# Designing a minibinder against a QdtA cupin domain protein

The target is a sugar 3,4-ketoisomerase QdtA cupin domain-containing protein from the Parcubacteria group, possibly just one domain of it. Its binding site combines helices, strands and loops.

Target sequence: MPMYPTVDTVVEFHARGPWKTKSGGELSVAFALPIEIIMSHYFNYVANELARVPEDIRGLRMYISRGFKKGSIGGTEFHRVREEFVFGLEGRLRWWCDDVYGNRKEWILKPGFGLWMHPYILHSYEVLEENSGLIVIANTLFNPENPATHDTYSQEEFSELRLSLTRCAEEKL

Starting minibinder, 76 residues: SVEDLGIDDPEIKELIKEIEELKKEMKENGAKNPFISGEELLKKLAVAHPGDEEQIKKVLRSFKVSLRLKLEALKQ

A model of the two together, with the target as the first chain:
């Protein structure tokens, strides 16, 4: 039976700083990881035994999503390969994760706070303040023209995975 | 050695050992890319999270999970 990440594996990041800059502003470090960790699938890749990262989506991507409407629900998805690092940009969001074992954990995503989520962690959010926003770092690119490379799966697909693990565990008892 | 970095936390030492064991098992199952040593990884983590052994432990625990996911995929 495969071992999948639990919600306890989600790592919290708290910004370091702030420090004053020459321009009179502030600098904070929201995120720092060795490249071998953030890009780990490129260091452990074996073409025929893993969900592959096709050549055209190998890389690191950062995107910004902002201007959210208060009360909106977003996400409710998981990945099989991609790891994501999400950070509060503006406002406040309630962020929660579910694992395939039925555990749930919640956080408030706001400036200075971020999360590292593994594959197979279902993640969702609720916008708590108007004009909230977030930043995501993902360790794959995104090719909109090739849906097979999107690596994004629904809550329904998550439920199917959870059921398959229950059947697998029963067979090994 | 991990002791040469001035880190005495026994959990960090155990996590490095477990990561090295996972890397060895991954190589035995066909992993082909070079791996950074546990000592080199810990040096980089000390740069990234200076003076924050609790954060280093959380990152190492999570990296171990990432390696295990890859190992299970290699076995399929």
């Amino acid at each position: 039976m495969p071992m999948y990440p639990t919600v306890d594996t989600v790592v919290e990041f708290h910004a370091r700083g702030p420090w004053k800059t020459k321009s009179g502003g502030e600098l904070s470090v929201a995120f720092a990881l060795p490249i071998e960790i953030i890009m780990s699938h490129y260091f452990n890749y074996v073409a025929n035994e893993l969900a592959r990262v096709p050549e055209d989506i190998r890389g690191l991507r950062m995107y910004i999503s902002r201007g959210f409407k208060k009360g909106s629900i977003g996400g409710t998805e998981f990945h099989r390969v991609r790891e994501e690092f999400v950070f509060g940009l503006e406002g406040r969001l309630r962020w929660w994760c579910d694992d395939v074992y039925g555990n749930r954990k919640e956080w408030i995503l706001k400036p200075g706070f971020g999360l590292w989520m593994h594959p197979y962690i279902l993640h969702s959010y609720e916008v708590l303040e108007e004009n909230s926003g977030l930043i995501v770092i993902a360790n794959t690119l995104f090719n909109p023209e090739n849906p097979a490379t999107h690596d994004t799966y629904s809550q329904e697909e998550f439920s199917e995975l959870r059921l398959s693990l229950t059947r697998c565990a029963e067979e090994k008892l | 050695s991990v002791e040469d970095l001035g880190i005495d936390d026994p959990e960090i030492k155990e996590l490095i050992k477990e990561i090295e064991e996972l890397k060895k098992e991954m190589k035995e199952n066909g992993a082909k890319n070079p791996f950074i040593s546990g000592e080199e990884l810990l040096k980089k983590l000390a740069v990234a999270h200076p003076g924050d052994e609790e954060q280093i432990k959380k990152v190492l625990r999570s990296f171990k999970v990432s390696l295990r996911l890859k190992l299970e995929a290699l076995k399929q």

All structures and binding outcomes here come from computation, and none from experiment. Each variant is made from, and compared with, the best design so far, called the template. Target residues are marked as such; all others belong to the binder.

## 1. F35→M/S62→Y/V65→L

Problem: Loop residue F35 touches target N44. In helix 3, S62 hydrogen-bonds to target T9 and H118 and touches target W116, while V65 meets target P5, T9 and H118. What happens when all three change?

Solution: The variant scores below the starting design, which remains the template. Y62 reaches target V11 and E83, but M35 disengages, L65 keeps only target T9, and the binder shifts. The larger helix residues may crowd this surface.

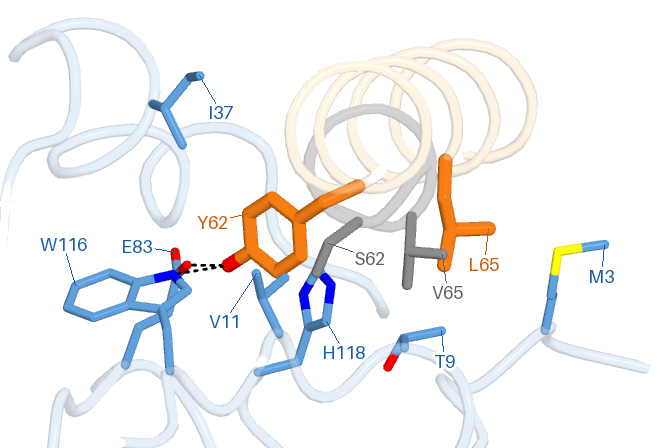
S62→Y and V65→L, with old side chains gray, new ones orange, and target residues including T9, W116 and H118 blue. In every panel, a dashed line is a polar contact in that particular model; the text counts only contacts that most of the models share.

## 2. K44→E/S62→A

Problem: K44 in helix 2 touches target P34 and forms a salt bridge with target E36. S62 sits by target T9, W116 and H118. How does reversing the charge and removing the hydroxyl fare?

Solution: This variant is more likely to bind, by the model, and becomes the template. E44 still touches target P34, while K23 now pairs with target E36. A62 retains target W116 and its backbone hydrogen bond to target H118. The hydroxyl seems dispensable, though either mutation could explain the gain.

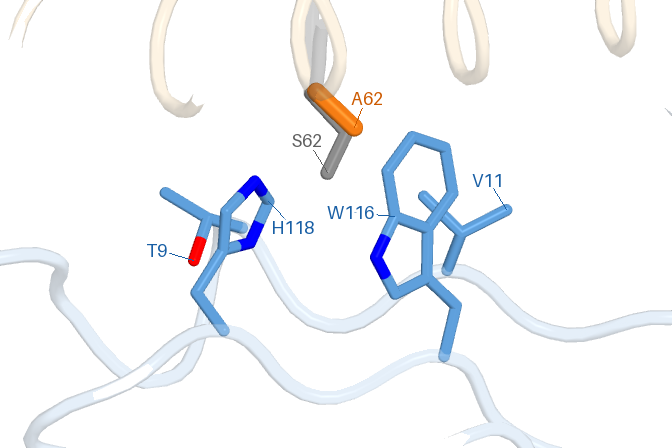
S62→A beside target T9, V11, W116 and H118.

## 3. L41→V/L74→F

Problem: L41 in helix 2 lies against target P34, E36 and I37, and L74 in helix 3 grazes target N44, V46 and E49. What if one shrinks and the other grows?

Solution: The pair scores below the template and is dropped. F74 finds target R52, but V41 retains only target I37, and N33 loses target S40 and F43. The new contact may not repay those losses.

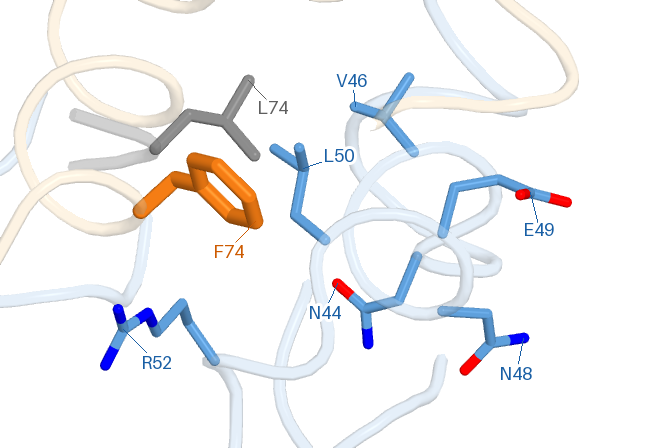
L74→F with target N44, V46, E49 and R52.

## 4. V65→Q

Problem: V65 rests on target P5, T9 and H118. How does a longer, polar side chain do here?

Solution: Binding is less likely, by the model, so valine stays. Q65 keeps those partners and adds hydrogen bonds to the backbone of target M3 and Y4. Contacts alone hardly explain the decline; partly burying an amide may cost more than its bonds return.

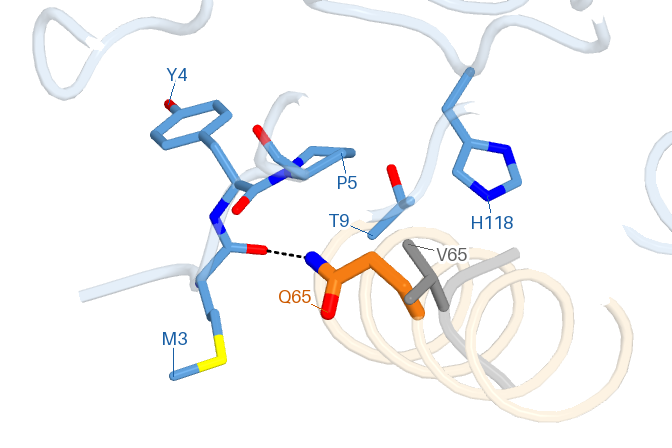
V65→Q among target M3, Y4, P5, T9 and H118.

## 5. I36→E

Problem: Loop residue I36 touches target E36 and hydrogen-bonds to it through its own backbone. What does an acidic replacement do?

Solution: The variant scores about level with the template, which is kept. The glutamate has no lasting partner, while F35 picks up target I35 and F43. The loop may compensate by rearranging.

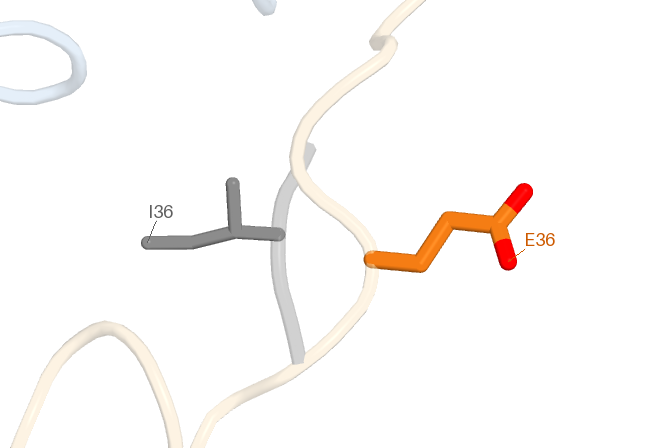
I36→E, with the old binder laid onto the new pose and no target residue near enough to draw.

## 6. H49→Y

Problem: H49, in the loop after helix 2, touches target F13 and hydrogen-bonds to the backbone of target A32. Does a different ring matter?

Solution: Tyrosine scores above the template and is carried forward. Y49 makes the same contacts, so they leave the gain unexplained. Its larger ring may fit more snugly against target F13.

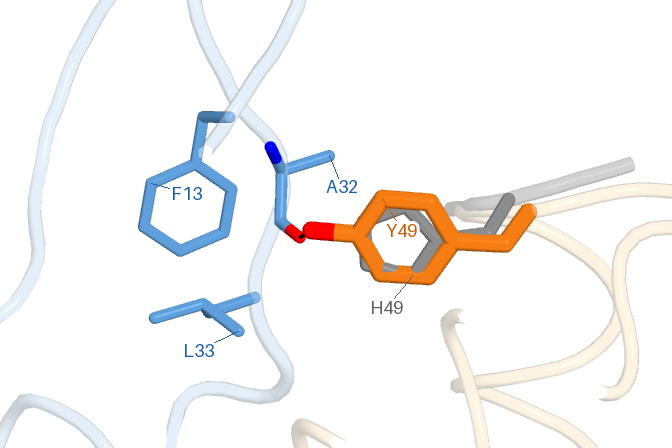
H49→Y next to target F13, A32 and L33.

## 7. P34→K/E44→K/K70→F

Problem: The binder's loop residue P34 touches target F43, and E44 touches target P34. K70 in helix 3 meets target H41 and pairs with target E83. What follows from replacing them together?

Solution: By the model, this variant is less likely to bind, and it is discarded. K34 loses contact, and K44 pairs with target E36 as K23 lets go. F70 touches target H41 and Y45 but cannot form a salt bridge. Losing either that bridge or the proline contact could be responsible.

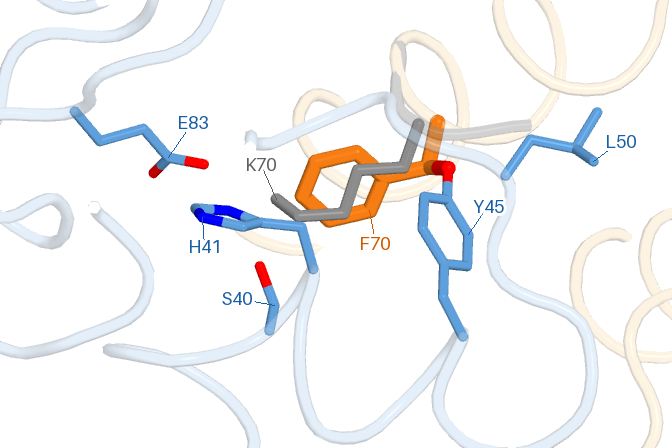
K70→F near target S40, H41, Y45 and E83.

## 8. A48→G/V59→I/K70→Q

Problem: A48 in helix 2 touches target A32, V59 in helix 3 touches target L33, and K70 engages target H41 and E83. How does this combination compare?

Solution: It scores above the template and takes its place. G48 makes only glancing contact, I59 spans target F13 and L33, and Q70 hydrogen-bonds to target S40 and N44. Fuller hydrophobic packing and a well-placed amide are both plausible causes, though neither is isolated.

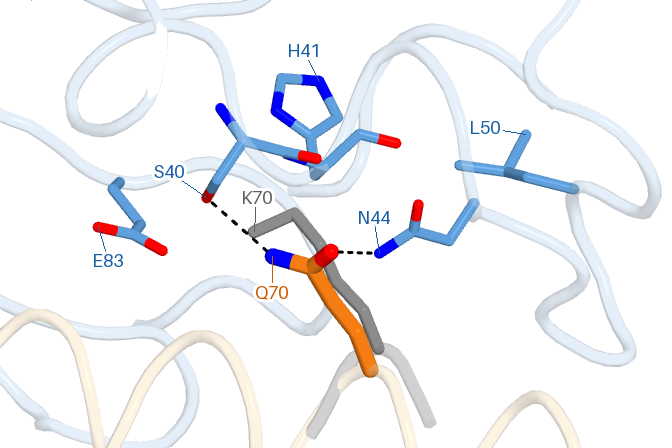
K70→Q with target S40, H41, N44 and E83.

## 9. A31→H/A62→V/Q70→Y

Problem: Loop residue A31 grazes target N44, A62 sits against target W116 and H118, and Q70 bonds to target S40 and N44. What if each becomes larger?

Solution: The variant scores far below the template and is set aside. H31 has no stable partner, V62 meets target T9, V11 and H118, and Y70 merely brushes target F43. Both position 70 and N33 lose their hydrogen bonds to target S40 and N44, which probably contributes.

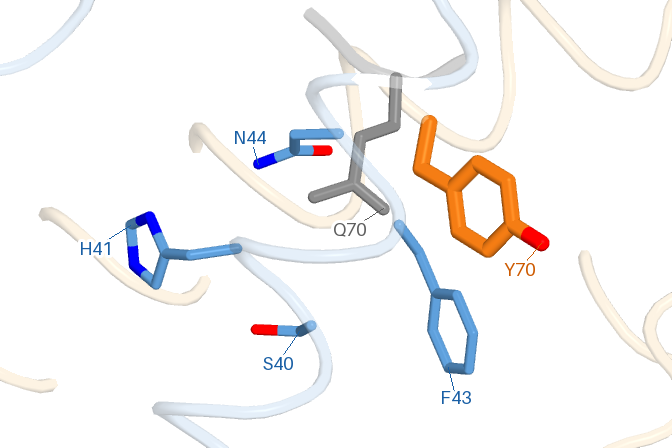
Q70→Y beside target S40, H41, F43 and N44.

## 10. N33→E/F35→I

Problem: Loop residue N33 hydrogen-bonds to target S40 and N44 and touches target F43, while F35 skims target E36. How much do these side chains matter?

Solution: Binding is about as likely as before, by the model, and the template stays. Both replacements make only faint contact, and the N33 hydrogen bonds vanish. This suggests that the loop contributes less than its contacts imply.

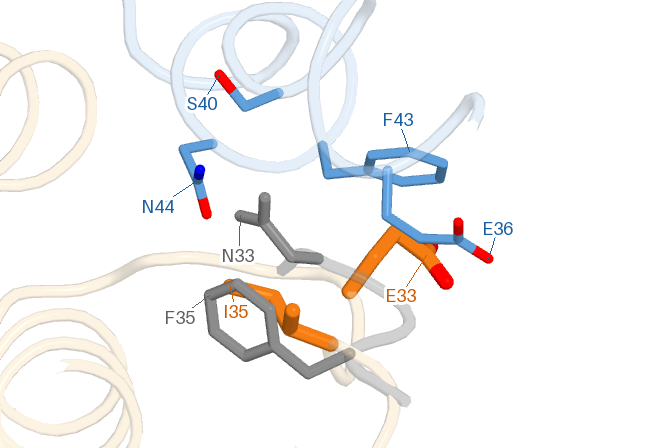
N33→E and F35→I with target E36, S40, F43 and N44.

## 11. A62→L/S66→R

Problem: A62 lies against target W116 and H118. One helical turn away, S66 hydrogen-bonds to target E83 and H118. What do longer side chains bring?

Solution: The design is far less likely to bind, by the model, and neither mutation is kept. L62 adds target V11 and F13, and R66 forms a salt bridge with target E83. However, Y49, L69 and Q70 each lose a contact, so the added bulk may disturb how the binder sits.

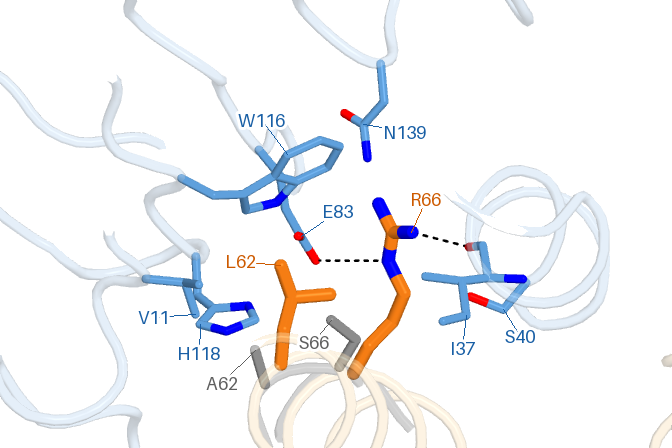
A62→L and S66→R among target V11, I37, E83, W116 and H118.

## 12. V65→N

Problem: V65 contacts target P5, T9 and H118. How does an amide close to valine's size fare?

Solution: It scores below the template, so V65 remains. N65 touches only target H118. Together with the glutamine and leucine variants, this suggests a preference for a compact, nonpolar side chain.

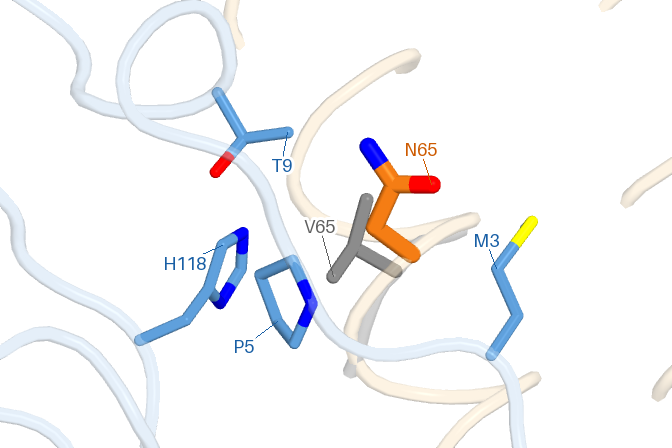
V65→N near target M3, P5, T9 and H118.

## 13. F63→I

Problem: F63 in helix 3 covers target E36, I37 and S40. What happens with an aliphatic side chain instead?

Solution: The model makes this variant less likely to bind, and phenylalanine is retained. I63 reaches only target I37, and N33, Y49 and Q70 also lose contacts. The broad ring probably covers the target helix in a way isoleucine cannot.

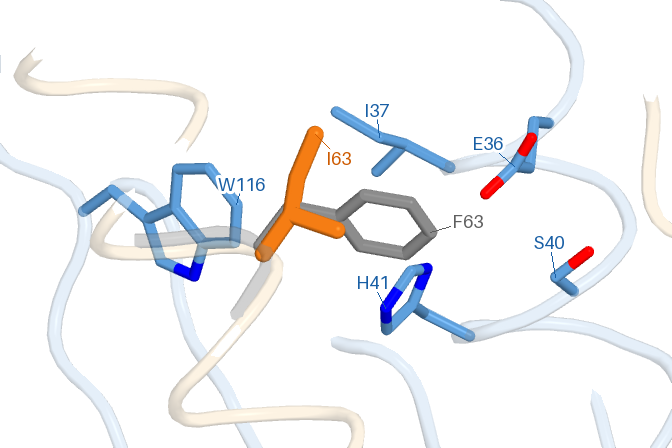
F63→I against target E36, I37 and S40.

## 14. L45→P/L74→I

Problem: L45 in helix 2 rests on target P34 and I37, and L74 on target N44 and V46. What comes of exchanging both leucines?

Solution: The result scores far below the template and is dropped. P45 loses contact, I74 only grazes target L50, and N33 loses its partners. Proline lacks the backbone NH that a helix uses, making it the likelier cause, though I74 may contribute.

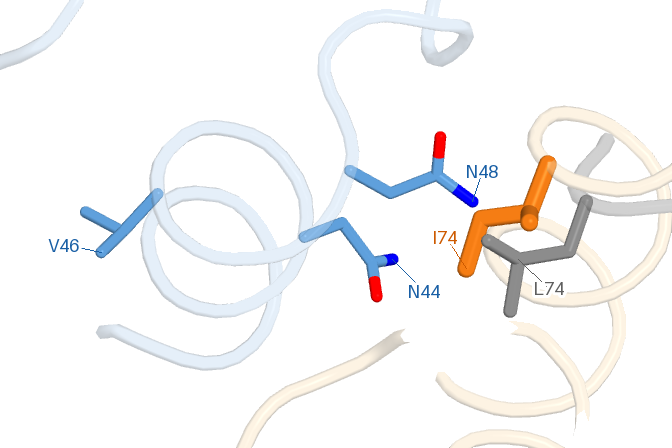
L74→I with target N44, V46 and N48.

## 15. M26→A/L69→S

Problem: M26 in helix 1 lightly touches target N44, while L69 in helix 3 nestles among target P5, P119 and Y120. How do smaller residues compare?

Solution: Binding becomes far less likely, by the model, and the template is unchanged. Neither A26 nor S69 holds a contact. Since M26 was peripheral to the interface, losing leucine from the proline and tyrosine rings is the more plausible explanation.

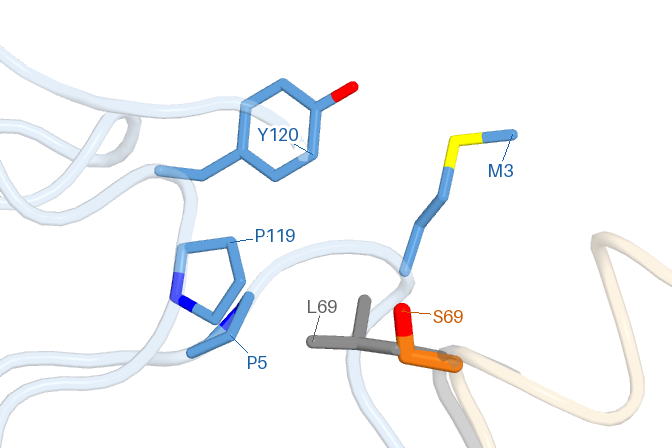
L69→S beside target M3, P5, P119 and Y120.

## 16. P34→S/Q55→G

Problem: The binder's P34 touches target F43, and Q55 in helix 3 hydrogen-bonds to the backbone of target E12. What do more flexible residues do?

Solution: This variant scores far below the template and is discarded. Both positions disengage, while K32, N33 and L74 find target N48. Glycine may loosen the helix as well as remove a hydrogen bond, but its effect cannot be separated from that of S34.

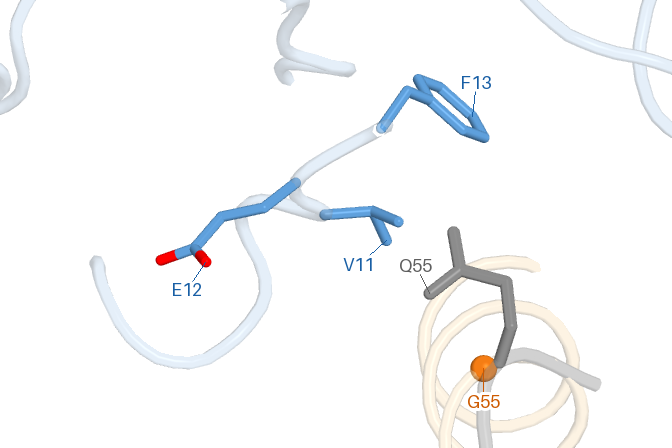
Q55→G next to target V11, E12 and F13.

## 17. P34→T/A62→Y/E72→V

Problem: The binder's P34 meets target F43, A62 meets target W116 and H118, and E72 in helix 3 has no regular target partner. What is the effect of changing all three?

Solution: The design is less likely to bind, by the model, and is not adopted. T34 and V72 make no lasting contact. Y62 hydrogen-bonds to target E83, W116, M117 and H118, yet V65 loses target T9 and S66 loses target E83. Tyrosine may gain its contacts at its neighbors' expense.

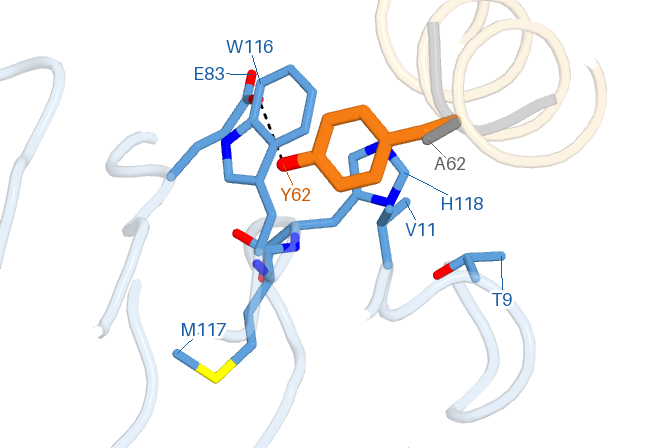
A62→Y among target V11, E83, W116, M117 and H118.

## 18. L41→V

Problem: L41 lies on target P34 and I37. What does valine do without an accompanying mutation?

Solution: It scores about the same as the template, which stands. V41 keeps only target I37, and K23 and N33 lose polar contacts at little apparent cost. This hints that L74→F drives the decline in variant 3, although the templates differ.

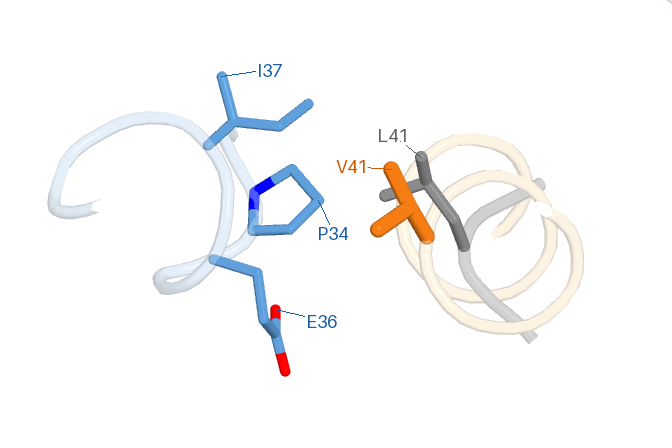
L41→V with target P34, E36 and I37.

## What this target wants from a binder

The best design is variant 8, carrying K44→E/A48→G/H49→Y/V59→I/S62→A/K70→Q. It scores far above the start, and its interface is predicted with confidence.

Final sequence: SVEDLGIDDPEIKELIKEIEELKKEMKENGAKNPFISGEELLKELAVGYPGDEEQIKKILRAFKVSLRLQLEALKQ

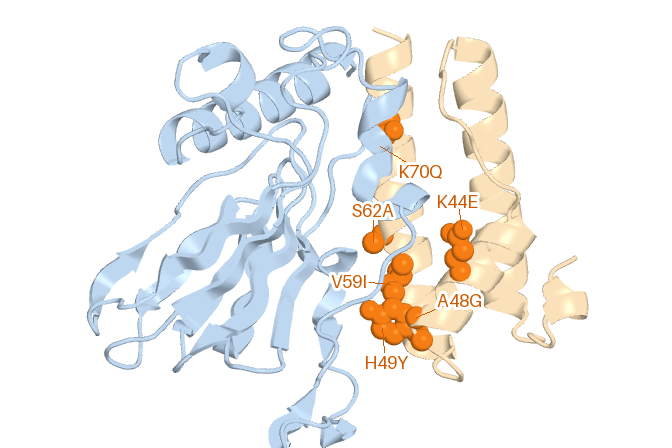
The final complex, with the target pale blue, the binder pale orange, and side chains that differ from the start as orange spheres.

The predictions favor an interface carried mainly by helix 3: an aromatic F63 over target I37, a compact nonpolar V65 by target P5 and T9, and a hydrophobic L69 against target P119 and Y120. They also favor small A62 and S66 near target H118, a hydrophobic I59, and hydrogen-bonding amides at Q55 and Q70. Outside that helix, the preferred design places L45 on target P34 and I37, and Y49 against target F13. Of these preferences, only those at 49, 63 and 65 rest on single mutations.

The predictions disfavor polar residues at 65, along with combinations that put bulk at 62 or 66, aromatic rings at 70, serine at 69, proline at 45 or glycine at 55. They tolerate the changes N33→E/F35→I, I36→E and L41→V. Overall, they favor side chains that fit alongside their neighbors over ones that simply add contacts.